# Fitting a helical minibinder to the loops of a phosphatase

How can a helix grip a surface that offers few side chains to hold? That was the problem posed by this site on ADP-ribose 1''-phosphate phosphatase from Wickerhamomyces. It consisted largely of loops, several rich in glycine, beside a helix bearing charged and polar residues. Exposed polar groups are content in water, so a binder that covers them must offer something in exchange.

Target sequence: MSINYIKGDLLKLLKSPIQKYILHSCNCLGSWGGGFAYQLSNRYPQARQAYERYCSDNTNTLGTAILIPSDDHKYQIICLFTSMGGGGLQDSPNEILKNTEKALNHLKTKIDEDSEIHMPMINSGIFRTPWEDTTNILQKFNYKYNVYVL

Starting binder, 63 residues: MENLTYRERLLYYIYKVRDRLDPDSPDGREIERLIRIAERGDFTFAERNDIRRRAMDIASRNA

Predicted complex (target, then binder):
């Protein structure tokens, strides 16, 4: 397990298919309307549509993880379902942390335990969850995390 | 809250937004309109996305 901090914009700095996994936290209502998710929506509109349809078609989303291929097929976008709602009325920080851990645990069934992950500082923006609390959860898993800070 | 349909999740969210608003404000009136549409449940995928988007915009500017 490692947490490496990289200064810069994640989507501008990823250039190689070897950087396979992009991870972010999302809501269960199908809205990539703010923060890093808004950048994904602009860059990968087909992936946004797939996320929207998944939320629409599935009942047991909170505390789970899915993989959606990016439009250019270079990356797998990991969606952690950490909050039922969004748009300034998201779940509490404690519920977001609980569901972050559950979703990461579910992710273990989908990718190798030592996979390299590229991500923003999840939960700390519009979800208002302290980054330190999220890192305490990340440290429970064996992934190689690359956290991009602007 | 497990095994909620999308419509149930959307209504739960919109009711929470409504509860934070002055019902006589423009946003309060709009959220009531969105509730009536969502409760009917006869909307397309595109209409559902529009309801969600409008409700989240209202929540954000009244946060």
């Amino acid at each position: 397990m490692s947490i490496n901090y990289i200064k810069g914009d994640l989507l501008k700095l990823l250039k190689s298919p070897i950087q396979k996994y992009i991870l972010h936290s999302c809501n269960c209502l199908g809205s990539w309307g703010g923060g890093f998710a808004y950048q994904l929506s602009n860059r990968y509109p087909q992936a946004r549509q797939a996320y929207e349809r998944y939320c629409s078609d599935n009942t047991n989303t909170l505390g789970t993880a899915i993989l959606i291929p990016s439009d250019d097929h270079k990356y797998q976008i990991i969606c952690l379902f950490t909050s039922m709602g969004g748009g300034g009325l998201q779940d509490s920080p404690n519920e977001i942390l609980k569901n972050t851990e559950k979703a990461l645990n579910h992710l273990k069934t989908k990718i190798d335990e030592d996979s390299e992950i590229h991500m923003p500082m999840i939960n700390s923006g519009i979800f208002r969850t302290p980054w330190e609390d999220t890192t305490n959860i990340l440290q429970k898993f064996n992934y190689k995390y690359n956290v991009y800070v602007l | 809250m497990e095994n909620l349909t999308y419509r149930e999740r959307l209504l739960y969210y919109i009711y929470k937004v409504r509860d934070r608003l002055d019902p006589d404000s423009p946003d309060g009136r709009e959220i009531e309109r969105l509730i009536r549409i969502a409760e009917r449940g006869d909307f397309t995928f595109a209409e559902r996305n529009d309801i969600r988007r409008r409700a989240m915009d209202i929540a954000s500017r009244n946060a």

Every structure and outcome described here was predicted by computation, and none was measured.

The binder faced the site with helices 1 and 3. Each trial edited the best design so far, called the baseline, and was ranked against it. Edits were carried forward only when they produced a new baseline.

## Trial 1: R9Y and L10Q

Two neighbors in binder helix 1 changed together, through R9Y and L10Q. R9 had hydrogen-bonded to the backbone of target C28, C55 and N58 and rested against M84, while L10 only grazed target L29.

The variant ranked far lower, and no reliable bound arrangement emerged. Losing the arginine's hydrogen bonds was a plausible cause, but the two edits could not be separated.

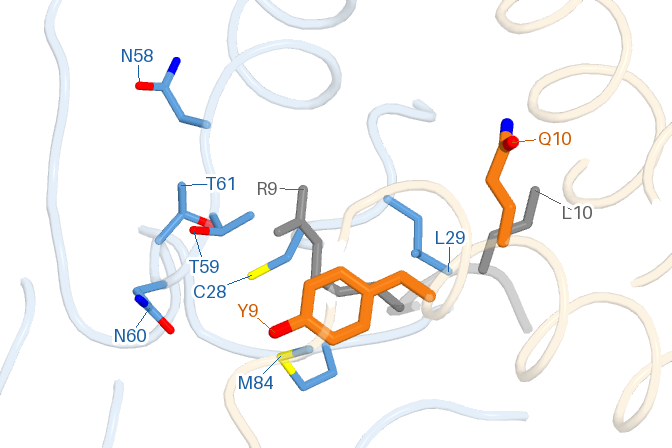
R9Y and L10Q near target C28, L29, N58 and M84, with old side chains in gray, new ones in orange and target residues in blue. Throughout, dashed lines are the polar contacts of just the one model drawn; the text counts only contacts that most of the models share.

## Trial 2: L4I and R9Q

L4I altered a binder loop residue that lightly brushed target N58 and T59. Alongside it, R9Q replaced the arginine bonded to the backbone of target C28, C55 and N58.

This pair ranked lower, with its placement on the target uncertain. Glutamine can donate hydrogen bonds, but it is shorter than arginine and uncharged, so it may have failed to span the same groups. L4I could also have contributed.

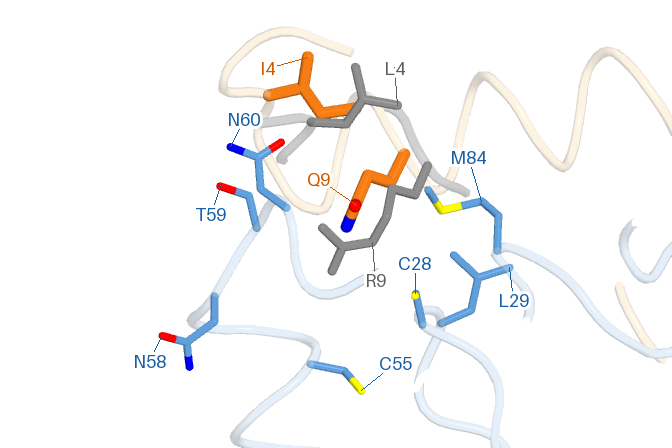
R9Q and L4I shown with target C28, C55, N58 and T59.

## Trial 3: R52K

In binder helix 3, R52 lay against target L29, G30 and S31 and hydrogen-bonded to the G30 backbone. R52K exchanged it for the other strongly basic residue.

The design fell far lower in rank and lacked a dependable docked structure. Since the positive charge remained, the likely loss was arginine's flat guanidinium group, which can lie along a loop while donating hydrogen bonds in several directions.

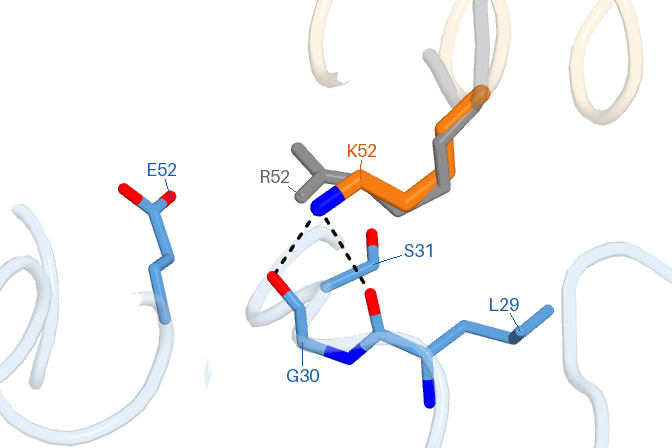
R52K beside target L29, G30, S31 and E52.

## Trial 4: R9V

R9V put a small, branched hydrocarbon in place of the binder arginine that linked target C28, C55 and N58 and touched M84.

It ranked lower, and the new contacts could not be assigned with confidence. Valine has no side-chain donors and little reach. With only one edit present, the result pointed directly to a role for R9.

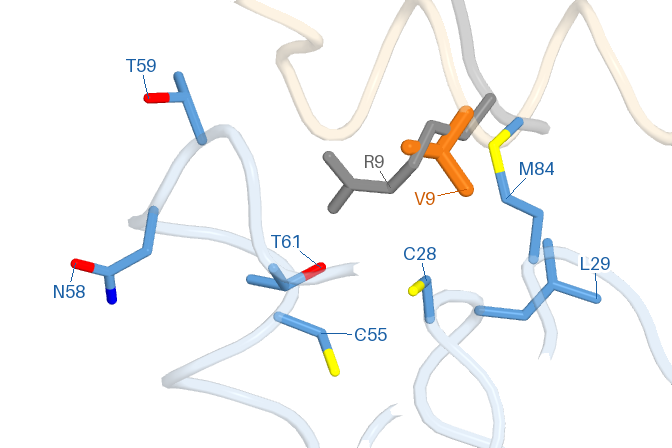
R9V with target C28, C55, N58 and M84.

## Trial 5: E2N

E2, in the binder's N-terminal loop, had no persistent contact with the target. E2N replaced its carboxylate with a shorter, neutral amide.

The variant ranked far higher and became the baseline. N2 nestled against target N60 and L62, hydrogen-bonding to N60 and to the backbone of T61 and L62. Next door, binder N3 gained a backbone-to-backbone hydrogen bond with target T59. An amide can both donate and accept hydrogen bonds, which probably let this end of the binder settle along the target loop.

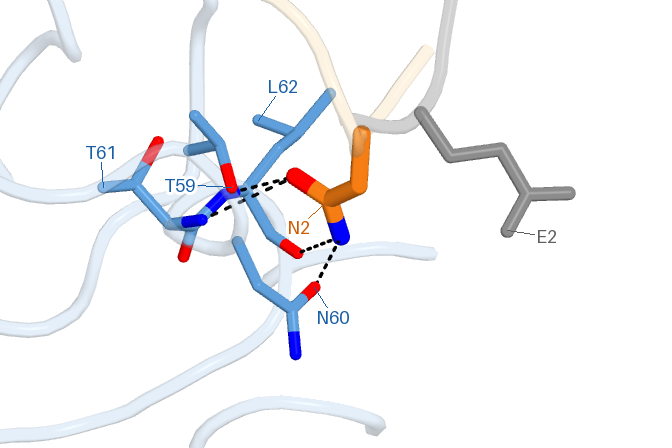
E2N alongside target T59, N60, T61 and L62.

## Trial 6: Y13F

Y13F removed the hydroxyl from a tyrosine in binder helix 1. Y13 had touched target L29, G85, G86 and L89 and formed a hydrogen bond with the G86 backbone.

A lower rank followed. F13 retained only L29 and G86 as neighbors and made no hydrogen bond. Elsewhere, several contacts shifted: binder R52 gained a salt bridge to target E52, but binder N3 lost its bond to T59 and binder V17 left L89. The hydroxyl may have helped position the helix in this design.

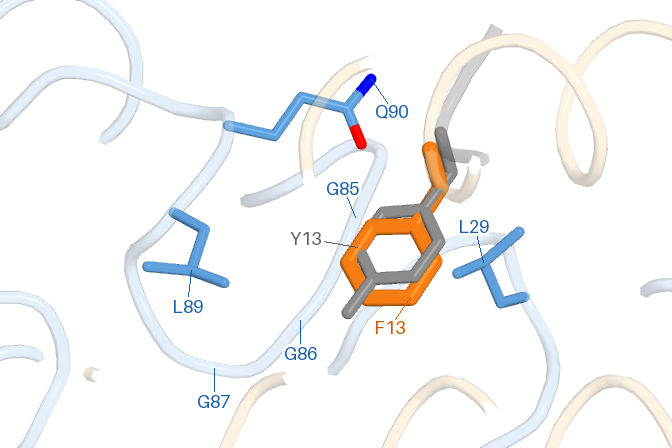
Y13F among target L29, G85, G86 and L89.

## Trial 7: R52K

R52K was now applied to the baseline carrying N2. Here binder R52 hydrogen-bonded to the backbone of both target L29 and G30, while lying against those residues and S31.

Once again lysine ranked far lower, leaving the complex poorly defined. The added grip at the N-terminus evidently did not compensate, which reinforced the inference that this position needed more than positive charge.

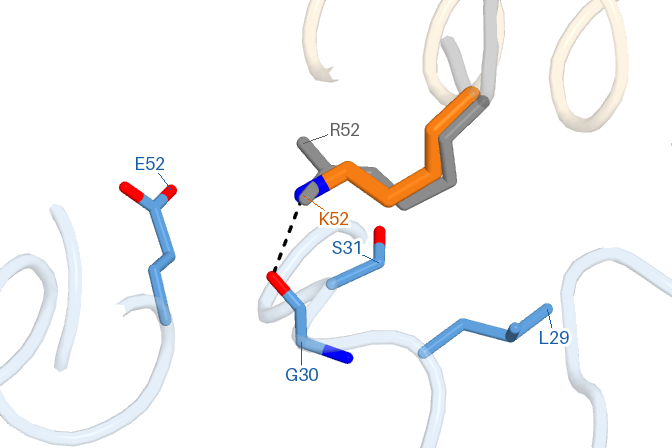
R52K with target L29, G30, S31 and E52.

## Trial 8: N3G and N49M

N3G removed the side chain of the binder loop residue whose backbone bonded to target T59. N49M changed a helix 3 residue that, in this baseline, scarcely reached target E52.

Together they ranked far higher, and both entered the baseline. G3 kept the T59 bond, and M49 packed against target E52. Binder R48 gained a hydrogen bond to the target S56 backbone, while binder R52 gave up its bond to L29 and formed a salt bridge with target E52.

Glycine may have eased the loop's backbone geometry, and methionine may have covered the hydrocarbon part of the glutamate. Neither edit was tested alone, so the credit belonged to the pair.

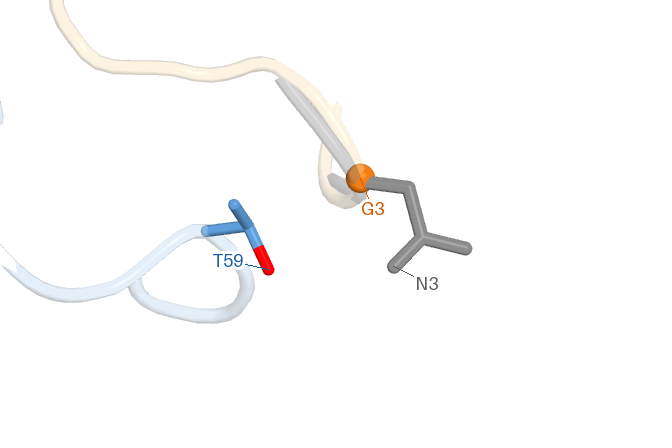
N3G next to target T59.

## Trial 9: M49K

Binder M49 rested against target E52. M49K placed a positive charge beside that acidic residue.

The result ranked far lower. K49 kept the packing and did form a salt bridge with target E52, but it also sat close to the like charge of binder R48. R48 lost its bond to the target S56 backbone, and binder Y6 lost contact with target C55. Repulsion within the binder probably cost more than the new ion pair returned.

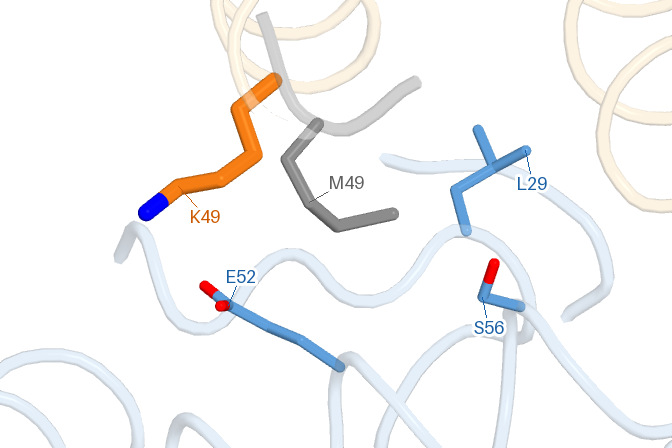
M49K near target L29, E52 and S56.

## Trial 10: R9F

R9F introduced an aromatic ring where binder R9 bonded to the backbone of target C28, C55 and N58 and leaned on M84.

Phenylalanine ranked far lower, and no trustworthy binding geometry was found. It offered more bulk than valine but likewise lacked donors, suggesting that filling the space could not replace the hydrogen bonds.

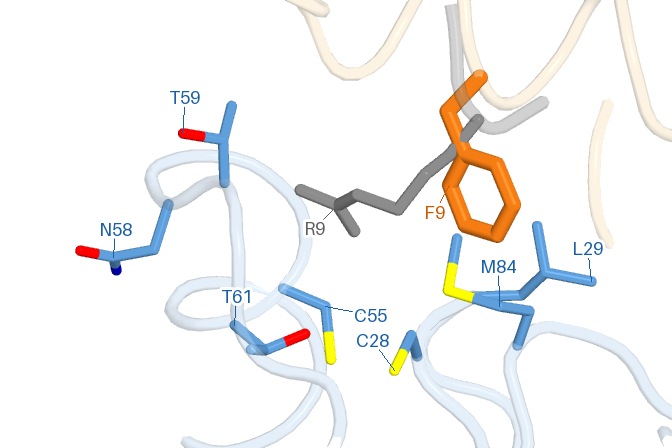
R9F with target C28, C55, N58 and M84.

## Trial 11: R48Q and M56F

Both edits, R48Q and M56F, lay in binder helix 3. R48 had hydrogen-bonded to the side chain and backbone of target S56, and M56 had touched target L29, S31 and G86.

The combination ranked lower. Q48 kept only the side-chain bond to S56, whereas F56 had the same neighbors as methionine. The missing backbone bond was the most visible explanation, though the pairing left the cause unsettled.

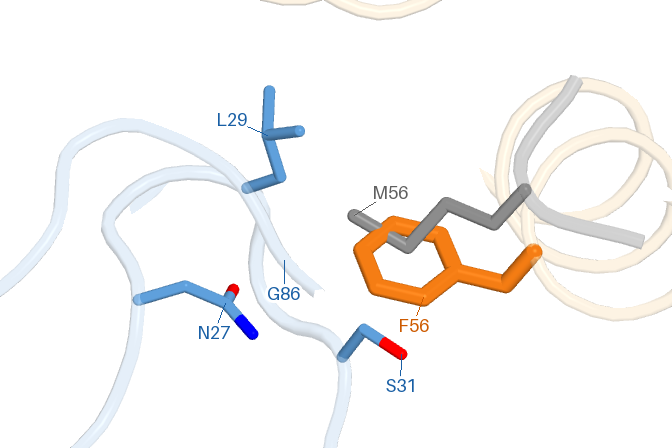
M56F beside target N27, L29, S31 and G86.

## Trial 12: R9Y

R9Y returned, this time alone and on the baseline carrying N2, G3 and M49. Binder R9 still held the backbone of target C28, C55 and N58 and touched M84.

The tyrosine variant ranked far lower. Y9 packed against target C28, L62 and M84 and hydrogen-bonded to the L62 backbone. The nearby binder loop also changed its contacts, with L4 bonding to target N60 and G3 losing T59. A hydroxyl bonded at a different spot seemed a poor substitute for a guanidinium that tied separate target segments together.

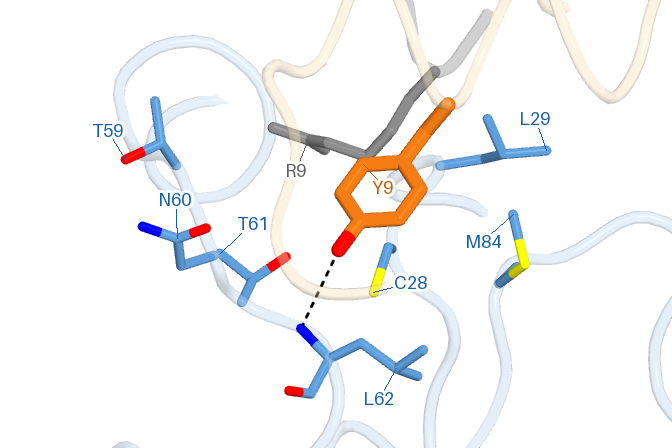
R9Y among target C28, T59, L62 and M84.

## Trial 13: F45I

The ring of F45, in binder helix 3, lay across E52, R53 and S56 of the target helix. F45I kept the position hydrophobic but made it smaller and branched.

This design ranked far lower. I45 made no lasting target contact, and binder R48 lost its bond to the S56 backbone. The broad ring had probably reached a surface that isoleucine could not, steadying R48 as well.

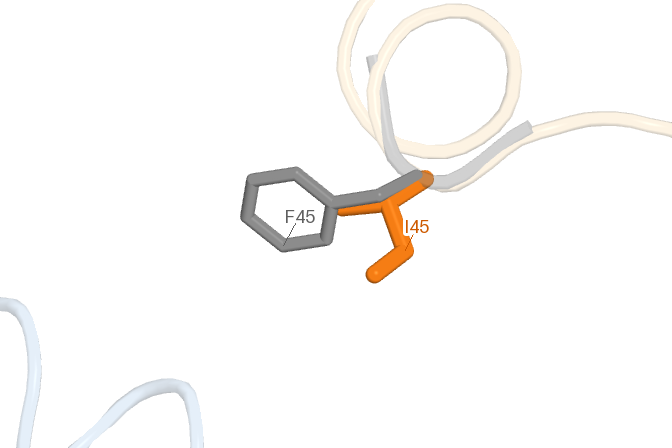
F45I, with the old binder laid onto the new pose and no target residue close enough to be drawn.

## Trial 14: R48H

R48H substituted an imidazole ring for the binder arginine that bonded to both the side chain and backbone of target S56.

Histidine ranked lower and had no consistent contact with the target. Although it can form hydrogen bonds, it probably lacked the length and flexibility to reach S56.

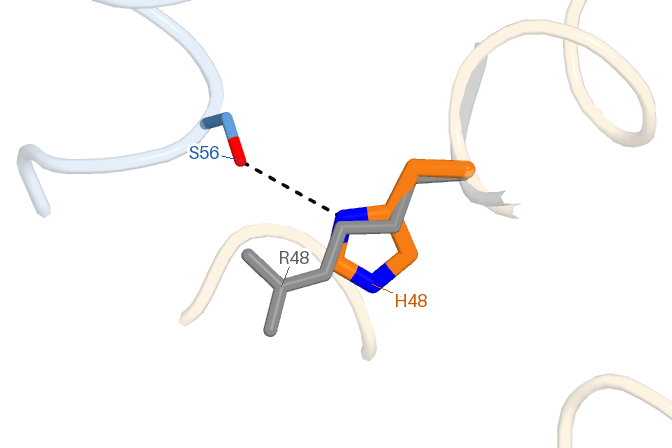
R48H shown with target S56.

## Trial 15: Y13F and M56F

Y13F and M56F were combined. Binder Y13 had touched target L29, G85, G86 and L89 and bonded to the G86 backbone, while binder M56 had touched target L29, S31 and G86.

The rank was essentially unchanged, and the baseline stayed. F13 lost the hydrogen bond and G85 but kept L29, G86 and L89, and F56 preserved methionine's contacts. The tyrosine hydroxyl was thus dispensable here, in contrast to trial 6. The contacts did not reveal whether F56 or the different baseline made the difference.

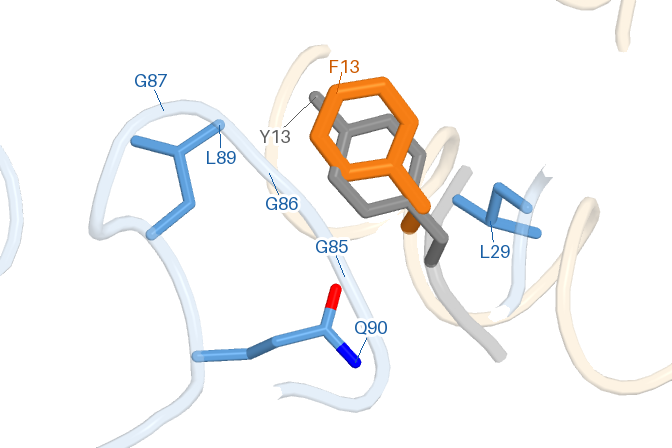
Y13F near target L29, G85, G86 and L89.

## Trial 16: N2G and R48Y

N2G stripped away the binder side chain that rested on target N60 and L62, at the position bonded to the T61 and L62 backbone. R48Y replaced the binder arginine holding target S56.

The pair ranked far lower, with no convincing placement on the target. Two separate polar attachments had been altered at once, and either change could have been responsible.

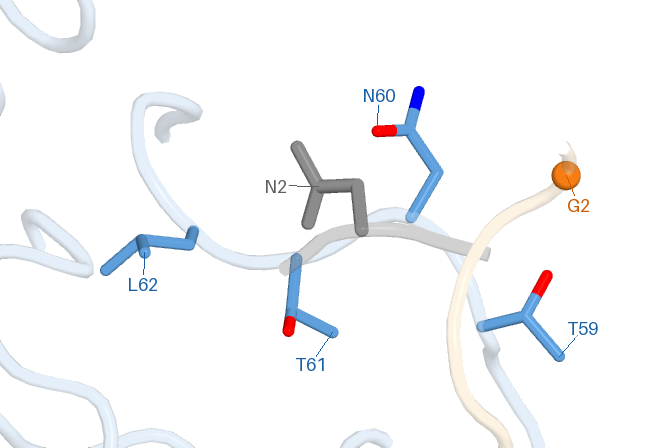
N2G near target T59, N60, T61 and L62, with the variant laid onto the earlier design's pose.

## Trial 17: R48L

With R48L, a hydrophobic side chain took the place of the binder arginine bonded to target S56.

Its rank was far lower. L48 made no stable target contact, although binder R52 regained its bond to the target L29 backbone. Taken with the histidine result, this suggested that position 48 needed both reach and hydrogen-bond donors.

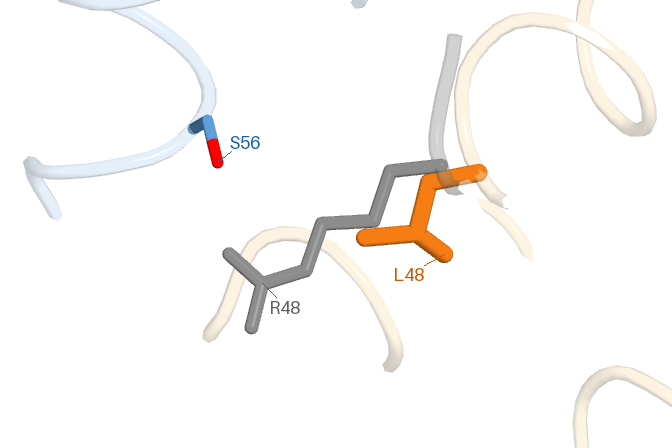
R48L shown with target S56.

## Trial 18: K16V and R52E

K16V changed a binder helix 1 residue in marginal contact with target L89. R52E reversed the charge of the binder arginine that lay along target L29, G30 and S31, bonded to the G30 backbone and paired with target E52.

The variant ranked far lower. V16 touched target Q90. The binder's new E52 contacted target L29 and hydrogen-bonded to S31, but the G30 bond and salt bridge were gone. Other contacts shifted too, including the loss of binder G3's bond to T59. An acid near target E52 was a likely liability, although K16V could have shared the blame.

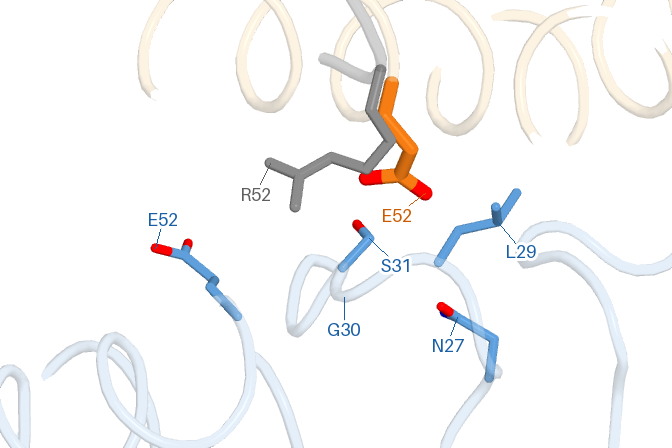
R52E with target L29, G30, S31 and E52.

## The final design

The best design overall came from trial 8 and carried E2N, N3G and N49M. It ranked far higher than the start, and its interface was predicted with confidence.

Final binder: MNGLTYRERLLYYIYKVRDRLDPDSPDGREIERLIRIAERGDFTFAERMDIRRRAMDIASRNA

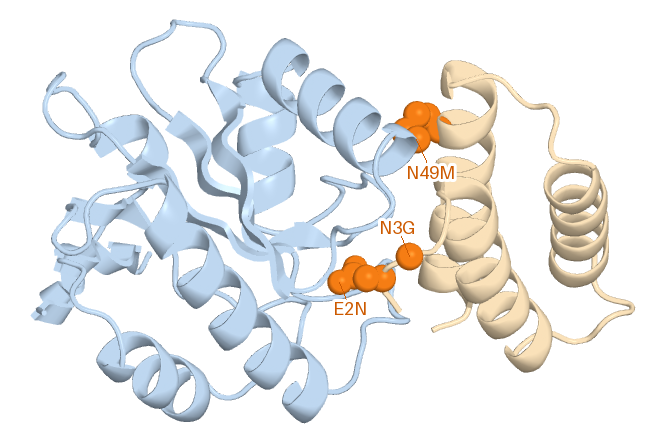
The whole final complex, with the target in pale blue, the binder in pale orange and the side chains that differ from the start as orange spheres.

## What this target wants from a binder

Above all, the predictions favored long or well-placed hydrogen-bonding side chains directed at exposed target backbone. Binder R9 linked target C28, C55 and N58, binder R48 held S56, and binder R52 bonded to G30 while pairing with target E52. Every variant that replaced one of these arginines ranked lower, even with lysine at position 52. At the N-terminus, a neutral amide at position 2 suited target N60 to L62, with the backbone of G3 bonded to T59.

Around these anchors, the models favored broad packing surfaces: an aromatic ring at binder position 45, and uncharged methionine over lysine at 49. Binder Y6, Y13 and M56 surrounded target L29, and binder V17 and R20 covered L89. Phenylalanines at 13 and 56 were tolerated together but brought no gain.

The predictions argued against shortening the anchoring arginines or trading them for rings, shrinking F45 to isoleucine, and placing a positive charge beside R48. Less certainly, they also disfavored an acid at binder position 52.